Interviewer: The target is a VOC family protein from Sphingomonadales. What is its binding site like?

Designer: It combines strands and loops, which a 63-residue minibinder meets mainly with its second and third helices. All structures and binding outcomes here are computed predictions, and none has been measured.

Interviewer: The target sequence is: MTPIQFVASANHDEARDFYSNTMGFELTDDSPFALEYDTGNGMLRVQKVEQLTPHPFTALGWAVDDIAAARDRLAERGAGFASYDFLEQDERDIWTTPDGAQVCWFRDPDGNTLSLTQFPV

The starting binder, our first parent sequence, is: QSLEELKRLASEAGERMAEEIKDPEIARRFREQFQKSLDKVEDEDSLAEFLYIWAEVSQIIRQ

Predicted complex (target, then binder):
């Protein structure tokens, strides 16, 4: 079974630009109800809604082999990385967990929280 | 509910998360770092973010 990931957007044109150009996913369909993407590891469906109050929890996350490189590539393409006063994040907003994993959080145009994780070796 | 009452509930949630960590040293670091992080939380909006972040972290630790 191949998973399908879902998020919602009330800023449909901005979301299309973000998931196509910042994230580099391939747009496979654009209907009145959704954007559909091939992410290379499954499908992403961005539901088109009139209003959205995004939750603060991570809506989409990716495991990466090199979080600093992945973070820098996304930042160069315009991604905004979240800073949390209660975390000791480095200059890239990357935080090291108690077991040595590395995590950073960023936002899409609707304020959905996204994350990158590099698991400890 | 006061912020202090909400932070006590957050501490209880943090203990539930730590109980799922198999490695005792990682669990000890989790408890220590969770509490240090919680002590920096000063309003309800930050507390909600804190809890979602640390819940995600607890699942990352569970390899």
């Amino acid at each position: 079974m191949t998973p399908i990931q879902f998020v919602a957007s009330a800023n449909h044109d901005e979301a299309r630009d973000f998931y196509s150009n910042t994230m580099g996913f391939e747009l496979t369909d654009d209907s009145p109800f959704a954007l559909e993407y091939d992410t290379g590891n499954g499908m992403l469906r961005v539901q088109k809604v009139e209003q959205l109050t995004p939750h603060p929890f991570t809506a989409l996350g990716w495991a990466v082999d090199d979080i600093a490189a992945a973070r820098d590539r996304l930042a160069e393409r315009g991604a905004g990385f979240a800073s949390y006063d209660f975390l000791e994040q480095d200059e890239r907003d990357i935080w090291t967990t108690p077991d040595g994993a590395q995590v950073c959080w960023f936002r899409d145009p609707d304020g959905n929280t996204l994350s990158l994780t590099q698991f400890p070796v | 509910q006061s912020l202090e009452e909400l932070k006590r509930l957050a501490s209880e949630a943090g203990e539930r998360m730590a109980e799922e960590i198999k490695d005792p040293e990682i669990a000890r670091r989790f408890r220590e770092q969770f509490q240090k992080s919680l002590d920096k939380v000063e309003d309800e909006d930050s507390l909600a973010e804190f809890l979602y972040i640390w819940a995600e972290v607890s699942q990352i630790i569970r390899q």

How does Lys40Phe, in the binder's second helix, rank against that parent?

Designer: Below it in predicted binding. Lysine rests against target Phe86 and forms a salt bridge with target Glu88. Phenylalanine keeps the Phe86 contact but has no charge to pair with the glutamate, which probably explains the decline.

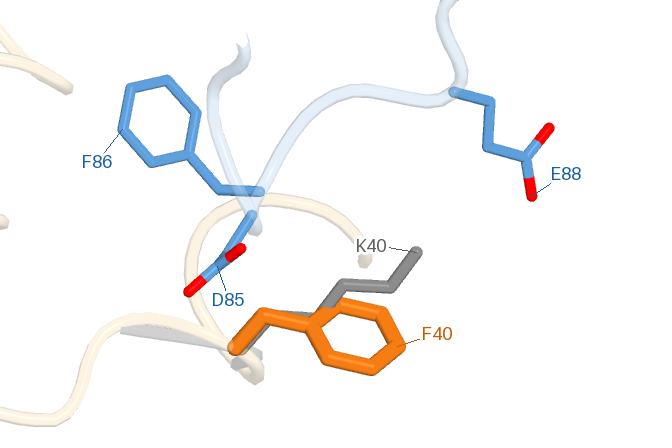
Lys40Phe near target Asp85, Phe86 and Glu88, with the old side chain gray, the new one orange and target residues blue. The close-ups each come from a single predicted structure, whose polar contacts are dashed; the text counts only contacts that most of the models share.

Interviewer: Does Ile53Tyr, in the third helix, improve recognition of the target?

Designer: No, predicted recognition is far worse. Isoleucine nestles among target Tyr84, Phe86, Leu87 and Trp105. With tyrosine, the binder cannot be placed reliably, so its contacts are unknown. A larger ring with a polar tip may not fit this hydrophobic cluster.

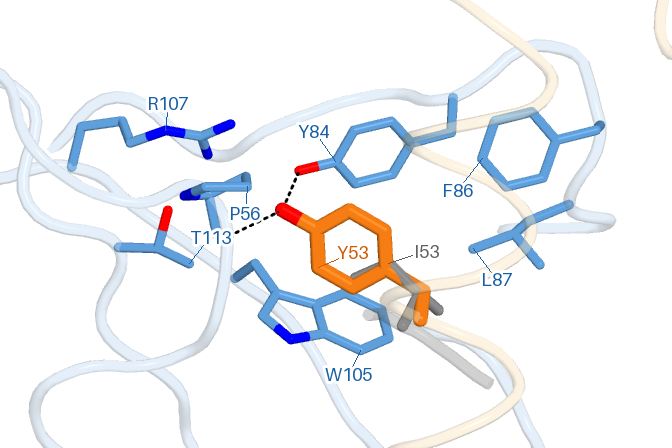
Ile53Tyr among target residues including Tyr84, Phe86, Leu87 and Trp105.

Interviewer: Suppose someone swaps in Phe50Asn, on the same helix. Is that an upgrade?

Designer: No, a predicted downgrade. Both side chains touch target Phe86, so the contacts alone don't explain it. A small polar amide is plausibly a poorer partner for that aromatic ring.

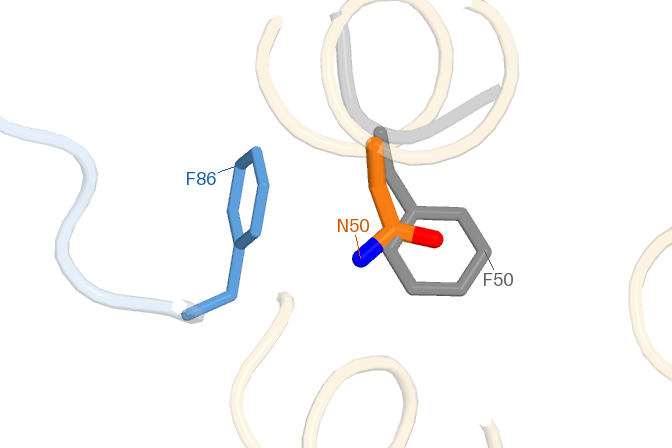
Phe50Asn beside target Phe86.

Interviewer: Does Gln33Glu, in the second helix, leave affinity intact?

Designer: Yes, computed affinity is about the same. The two side chains are similar in shape and both lie against target Pro98, apparently with little effect from the added charge. A tie is not carried forward, so the parent stays unchanged.

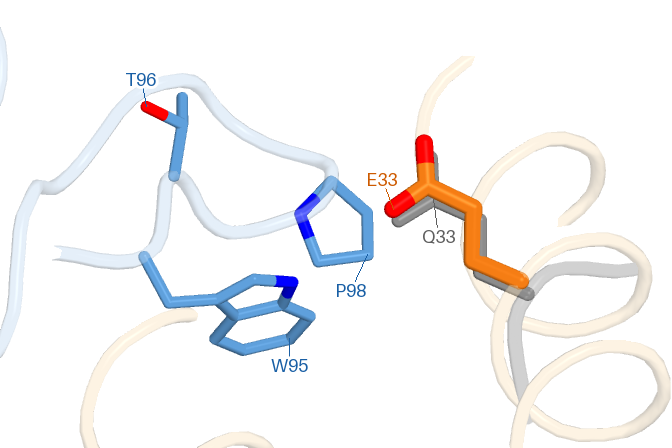
Gln33Glu near target Trp95, Thr96 and Pro98.

Interviewer: Is binding lost with Glu49Gln, in the third helix?

Designer: No, it's predicted to be preserved. Glutamine lies against target Tyr84 and Phe86 just as glutamate does, suggesting that this packing doesn't need a negative charge.

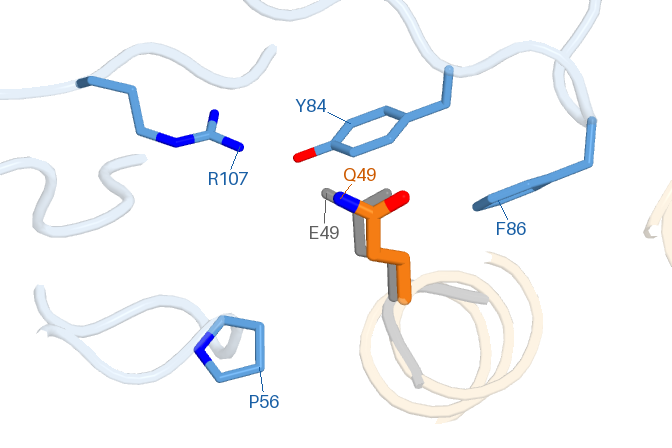
Glu49Gln with target Pro56, Tyr84, Phe86 and Arg107.

Interviewer: Could Lys40Pro give the binder a tighter hold?

Designer: No, the modelled hold is looser. Proline gives up both the contact with target Phe86 and the salt bridge to Glu88, and it may distort the helix. Elsewhere, binder Ile53, Glu56 and Ile60 lose their respective contacts with target Leu87, Ser115 and Thr117, although Glu56 gains a hydrogen bond to the backbone of target Thr58.

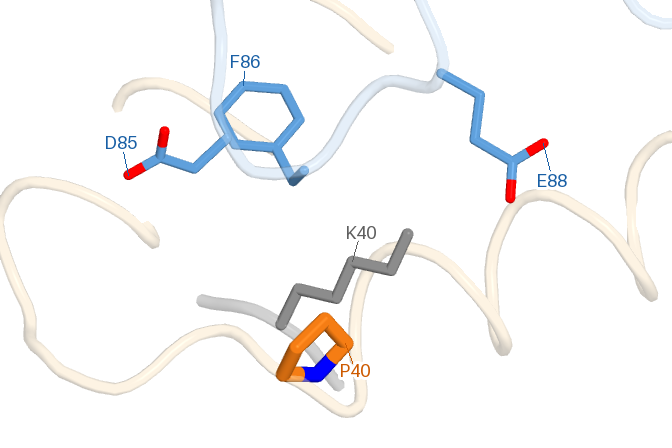
Lys40Pro near target Asp85, Phe86 and Glu88.

Interviewer: Where does Tyr52Asn, in the third helix, rank against the parent sequence?

Designer: Level with it in predicted binding. Tyrosine leans on target Pro56 and Phe57, while asparagine only grazes them. The ring seems to bring little net benefit.

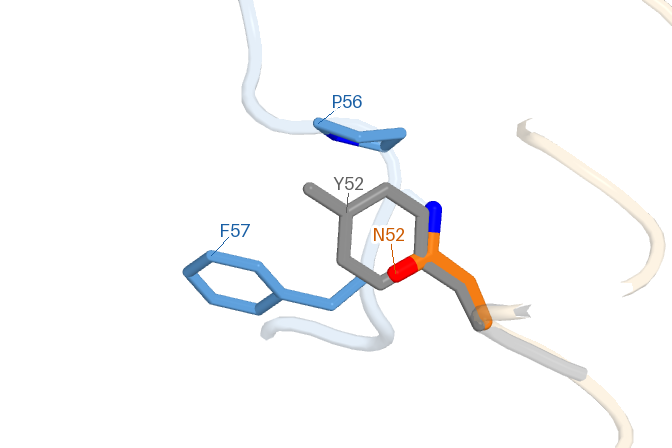
Tyr52Asn beside target Pro56 and Phe57.

Interviewer: Does Tyr52Trp improve recognition?

Designer: No, predicted recognition is essentially unaffected. Tryptophan meets the same target residues, Pro56 and Phe57, and its larger aromatic surface brings no evident advantage.

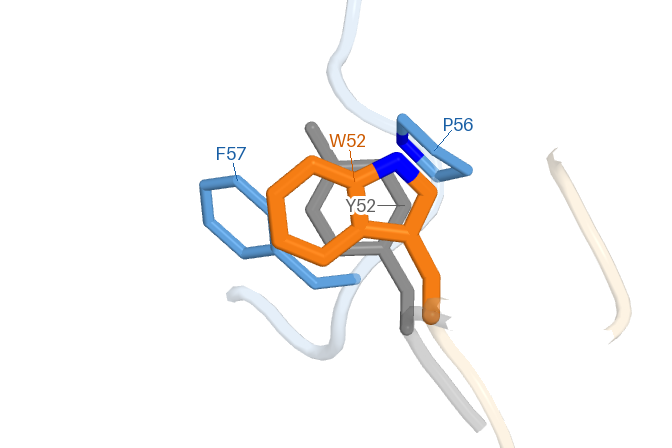
Tyr52Trp beside target Pro56 and Phe57.

Interviewer: Would Tyr52Ala be an upgrade for binding?

Designer: Yes, a predicted upgrade, and it enters the parent sequence. Alanine still reaches target Pro56 and Phe57, while binder Ile53 loses touch with target Leu87, so the contacts offer no clear explanation. Perhaps alanine's strong helix preference, combined with enough packing, distinguishes it from asparagine and the aromatic residues.

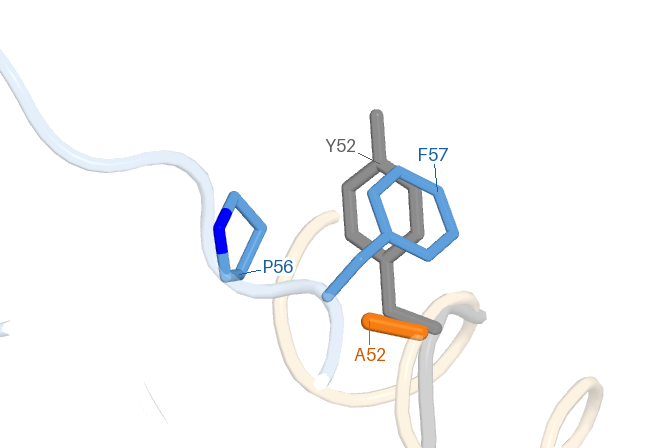
Tyr52Ala beside target Pro56 and Phe57.

Interviewer: Does Val57Thr, further along that helix, leave affinity where it is?

Designer: No, predicted affinity increases, and this substitution is kept too. Threonine retains valine's contacts with target Trp95 and Thr97, and binder Ile53 regains target Leu87. A similar branched shape bearing a hydroxyl may suit this partly polar spot, though no new hydrogen bond appears.

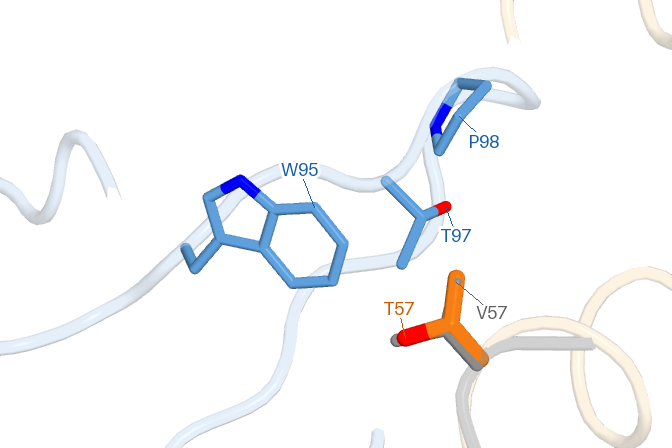
Val57Thr with target Trp95, Thr97 and Pro98.

Interviewer: With Ala52 and Thr57 now in the parent, is binding lost with Phe50Met?

Designer: No, computed binding is preserved. Methionine takes over the contact with target Phe86. Taken with the asparagine result, this suggests that the position needs hydrophobic bulk but can do without a ring. The parent keeps phenylalanine.

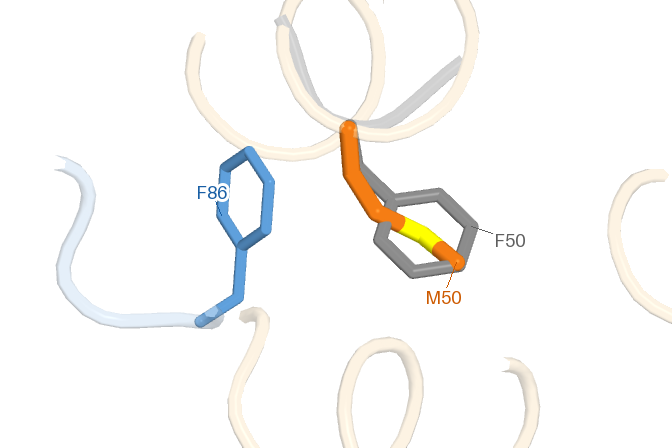
Phe50Met beside target Phe86.

Interviewer: Could Trp54Val, in the third helix, tighten the hold?

Designer: No, the predicted hold is far looser. Tryptophan lies against target Trp95 and Pro98, whereas valine makes no lasting contact, probably because it is too short. Binder Ile53 also loses target Leu87, and binder Thr57 loses target Thr97. New contacts fail to compensate: binder Gln33 reaches target Trp95 and the Thr96 backbone, and binder Lys36 pairs with target Glu88.

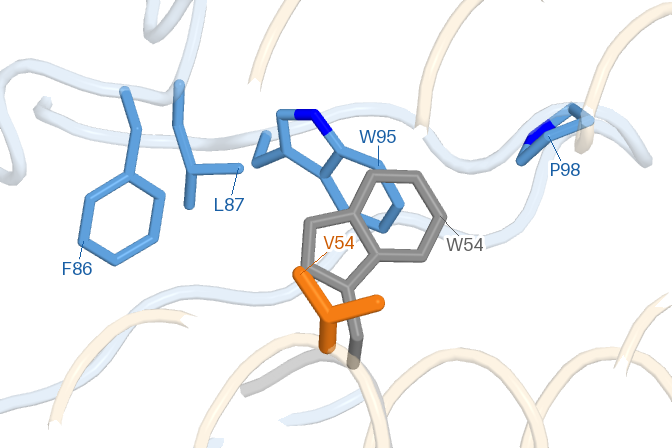
Trp54Val with target Phe86, Leu87, Trp95 and Pro98.

Interviewer: How does Glu56Asn, on the same helix, compare with the parent sequence?

Designer: It ranks lower in predicted binding. Glutamate forms hydrogen bonds with target Thr58, Trp105 and Ser115, and the shorter, neutral asparagine holds on to none of them. The effect seems to spread, as binder Ile60 loses target Val103 and Thr117, and binder Ile61 loses target Pro98.

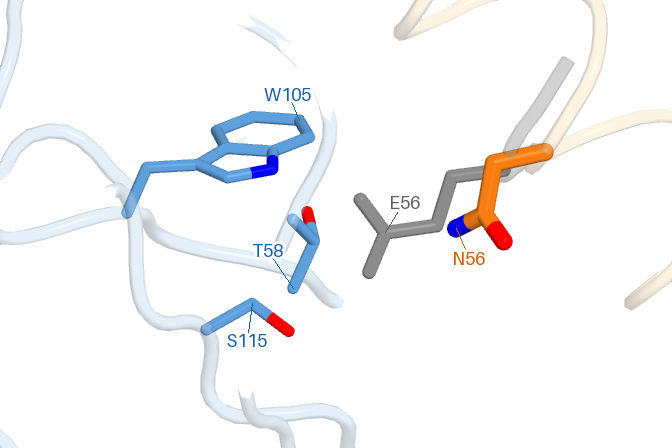
Glu56Asn with target Thr58, Trp105 and Ser115.

Interviewer: Does Ile61Lys, in the loop after that helix, improve recognition?

Designer: No, modelled recognition worsens. Isoleucine sits against target Pro98 and Asp99, while lysine finds no stable partner, not even that aspartate. Binder Thr57 picks up target Val103 and Trp105 as binder Ile60 loses Val103. Nonpolar packing may matter more here than an opposite charge.

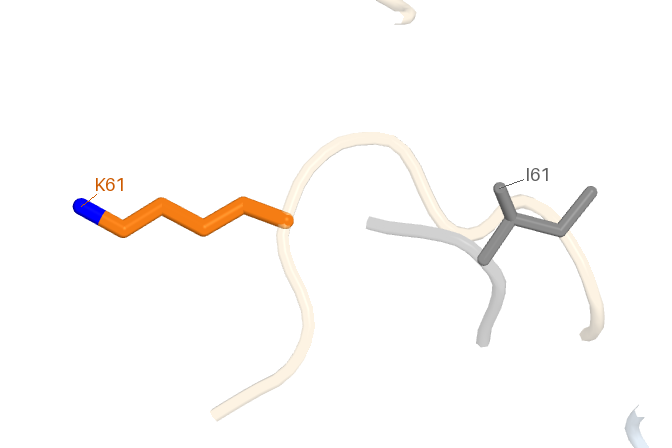
Ile61Lys, with the old binder laid onto the new pose and no target residue close enough to draw.

Interviewer: Suppose the next round brings Ser37Asp, in the second helix. Is that an upgrade?

Designer: No, the prediction is more of a wash. Serine's hydrogen bond to the backbone of target Phe86 gives way to packing against that residue, and binder Ile60 loses target Val103. That hydrogen bond appears replaceable, though serine stays in the parent.

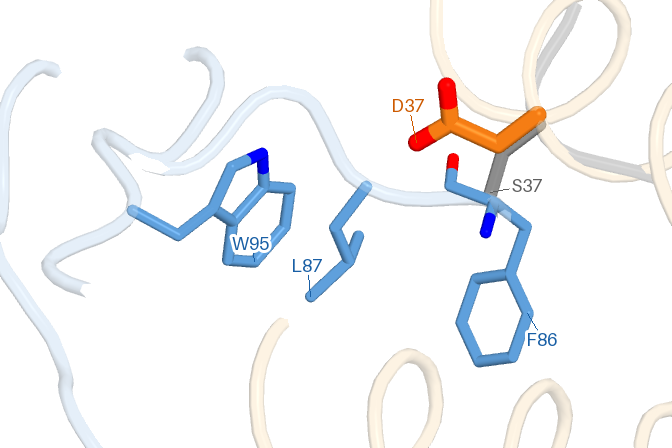
Ser37Asp near target Phe86, Leu87 and Trp95.

Interviewer: Does Ile60Met, at the end of the third helix, leave affinity unchanged?

Designer: No, computed affinity rises, and methionine joins the parent sequence. Isoleucine touches target Val103, Thr117 and Phe119, and methionine keeps the latter two. Binder Lys36 gains a salt bridge to target Glu88, while binder Glu56 loses its packing against target Thr58 and its hydrogen bonds to Trp105 and Ser115. A flexible, unbranched chain may let the binder settle better, but these mixed changes don't establish a cause.

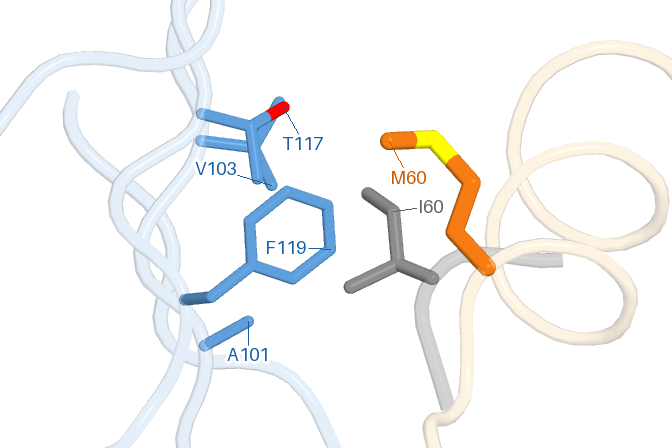
Ile60Met with target Ala101, Val103, Thr117 and Phe119.

Interviewer: Is binding lost with Glu56Val?

Designer: Yes, predicted binding declines. Valine trades the remaining hydrogen bond to target Thr58 for contact with target Phe57. Binder Ile53 gains target Trp95, and binder Met60 loses target Thr117. Since asparagine also falls short, glutamate's reach and its carboxylate may both matter.

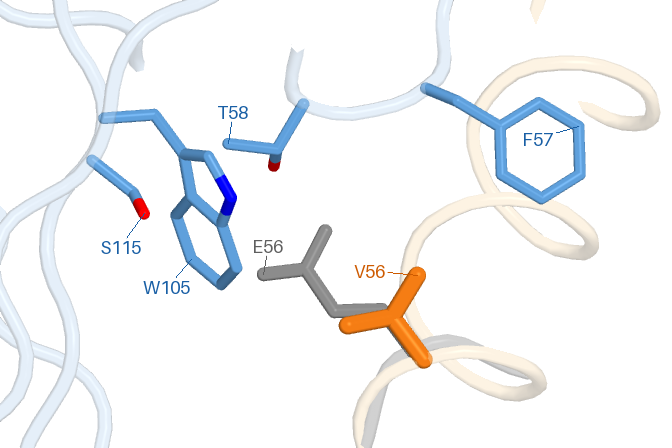
Glu56Val with target Phe57, Thr58, Trp105 and Ser115.

Interviewer: Could Trp54Phe give a tighter hold?

Designer: No, the expected hold is similar, so tryptophan stays. Phenylalanine keeps target Trp95 and exchanges Pro98 for Leu87. Binder Arg29 loses its hydrogen bond to the backbone of target Pro98, while binder Ile26 gains contact with that proline, and binder Ser37 and Ser46 settle against target Phe86. Unlike valine, another aromatic ring seems large enough to fill the space.

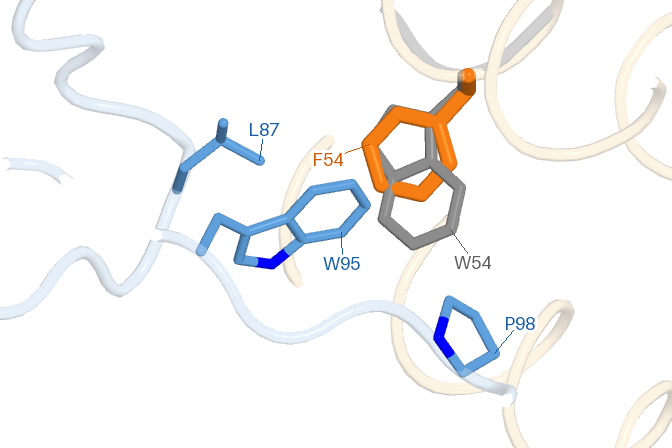
Trp54Phe with target Leu87, Trp95 and Pro98.

Interviewer: How does Ala55Leu, in the third helix, rank against the parent sequence?

Designer: Level in predicted binding, so it isn't kept. Alanine has no consistent target contact, and leucine only brushes target Phe57. The position probably lies at the margin of the interface.

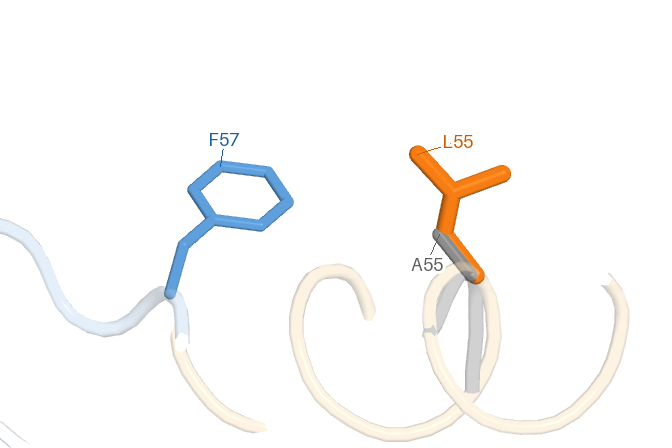
Ala55Leu near target Phe57.

Interviewer: Which design comes out best overall?

Designer: The one carrying Tyr52Ala, Val57Thr and Ile60Met. It is predicted to bind far better than the starting design, and its interface is modelled with confidence.

Its sequence is: QSLEELKRLASEAGERMAEEIKDPEIARRFREQFQKSLDKVEDEDSLAEFLAIWAETSQMIRQ

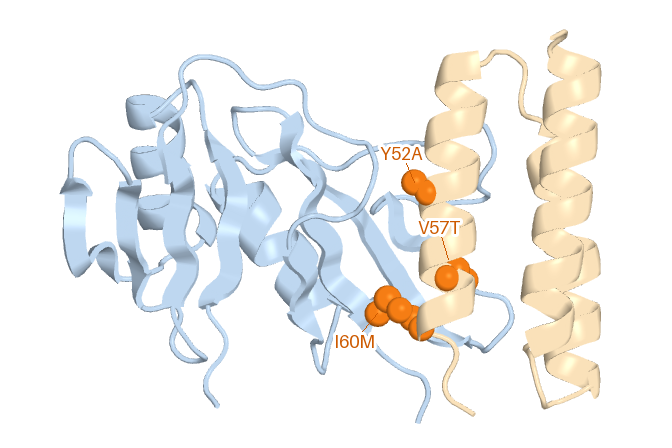
The final complex, with the target pale blue, the binder pale orange and the Tyr52Ala, Val57Thr and Ile60Met side chains as orange spheres.

Interviewer: So what does this target want from a binder?

Designer: The predictions favor a hydrophobic core on the binder's third helix. That means isoleucine at 53 among target Tyr84, Phe86, Leu87 and Trp105, an aromatic ring at 54 against target Trp95, and phenylalanine or methionine at 50 against target Phe86. They also favor two long, charged side chains on the binder, with Lys40 pairing with target Glu88 and Glu56 reaching target Thr58.

Around these, the preferred binder residues are a small alanine at 52, a polar, branched threonine at 57, a flexible methionine at 60 and a nonpolar isoleucine at 61. Positions 33, 37, 49 and 55 each tolerate the one substitution tried. The predictions argue against crowding position 53 with tyrosine, shrinking 54 to valine, putting asparagine at 50 or lysine at 61, and giving up the charged side chains at 40 and 56.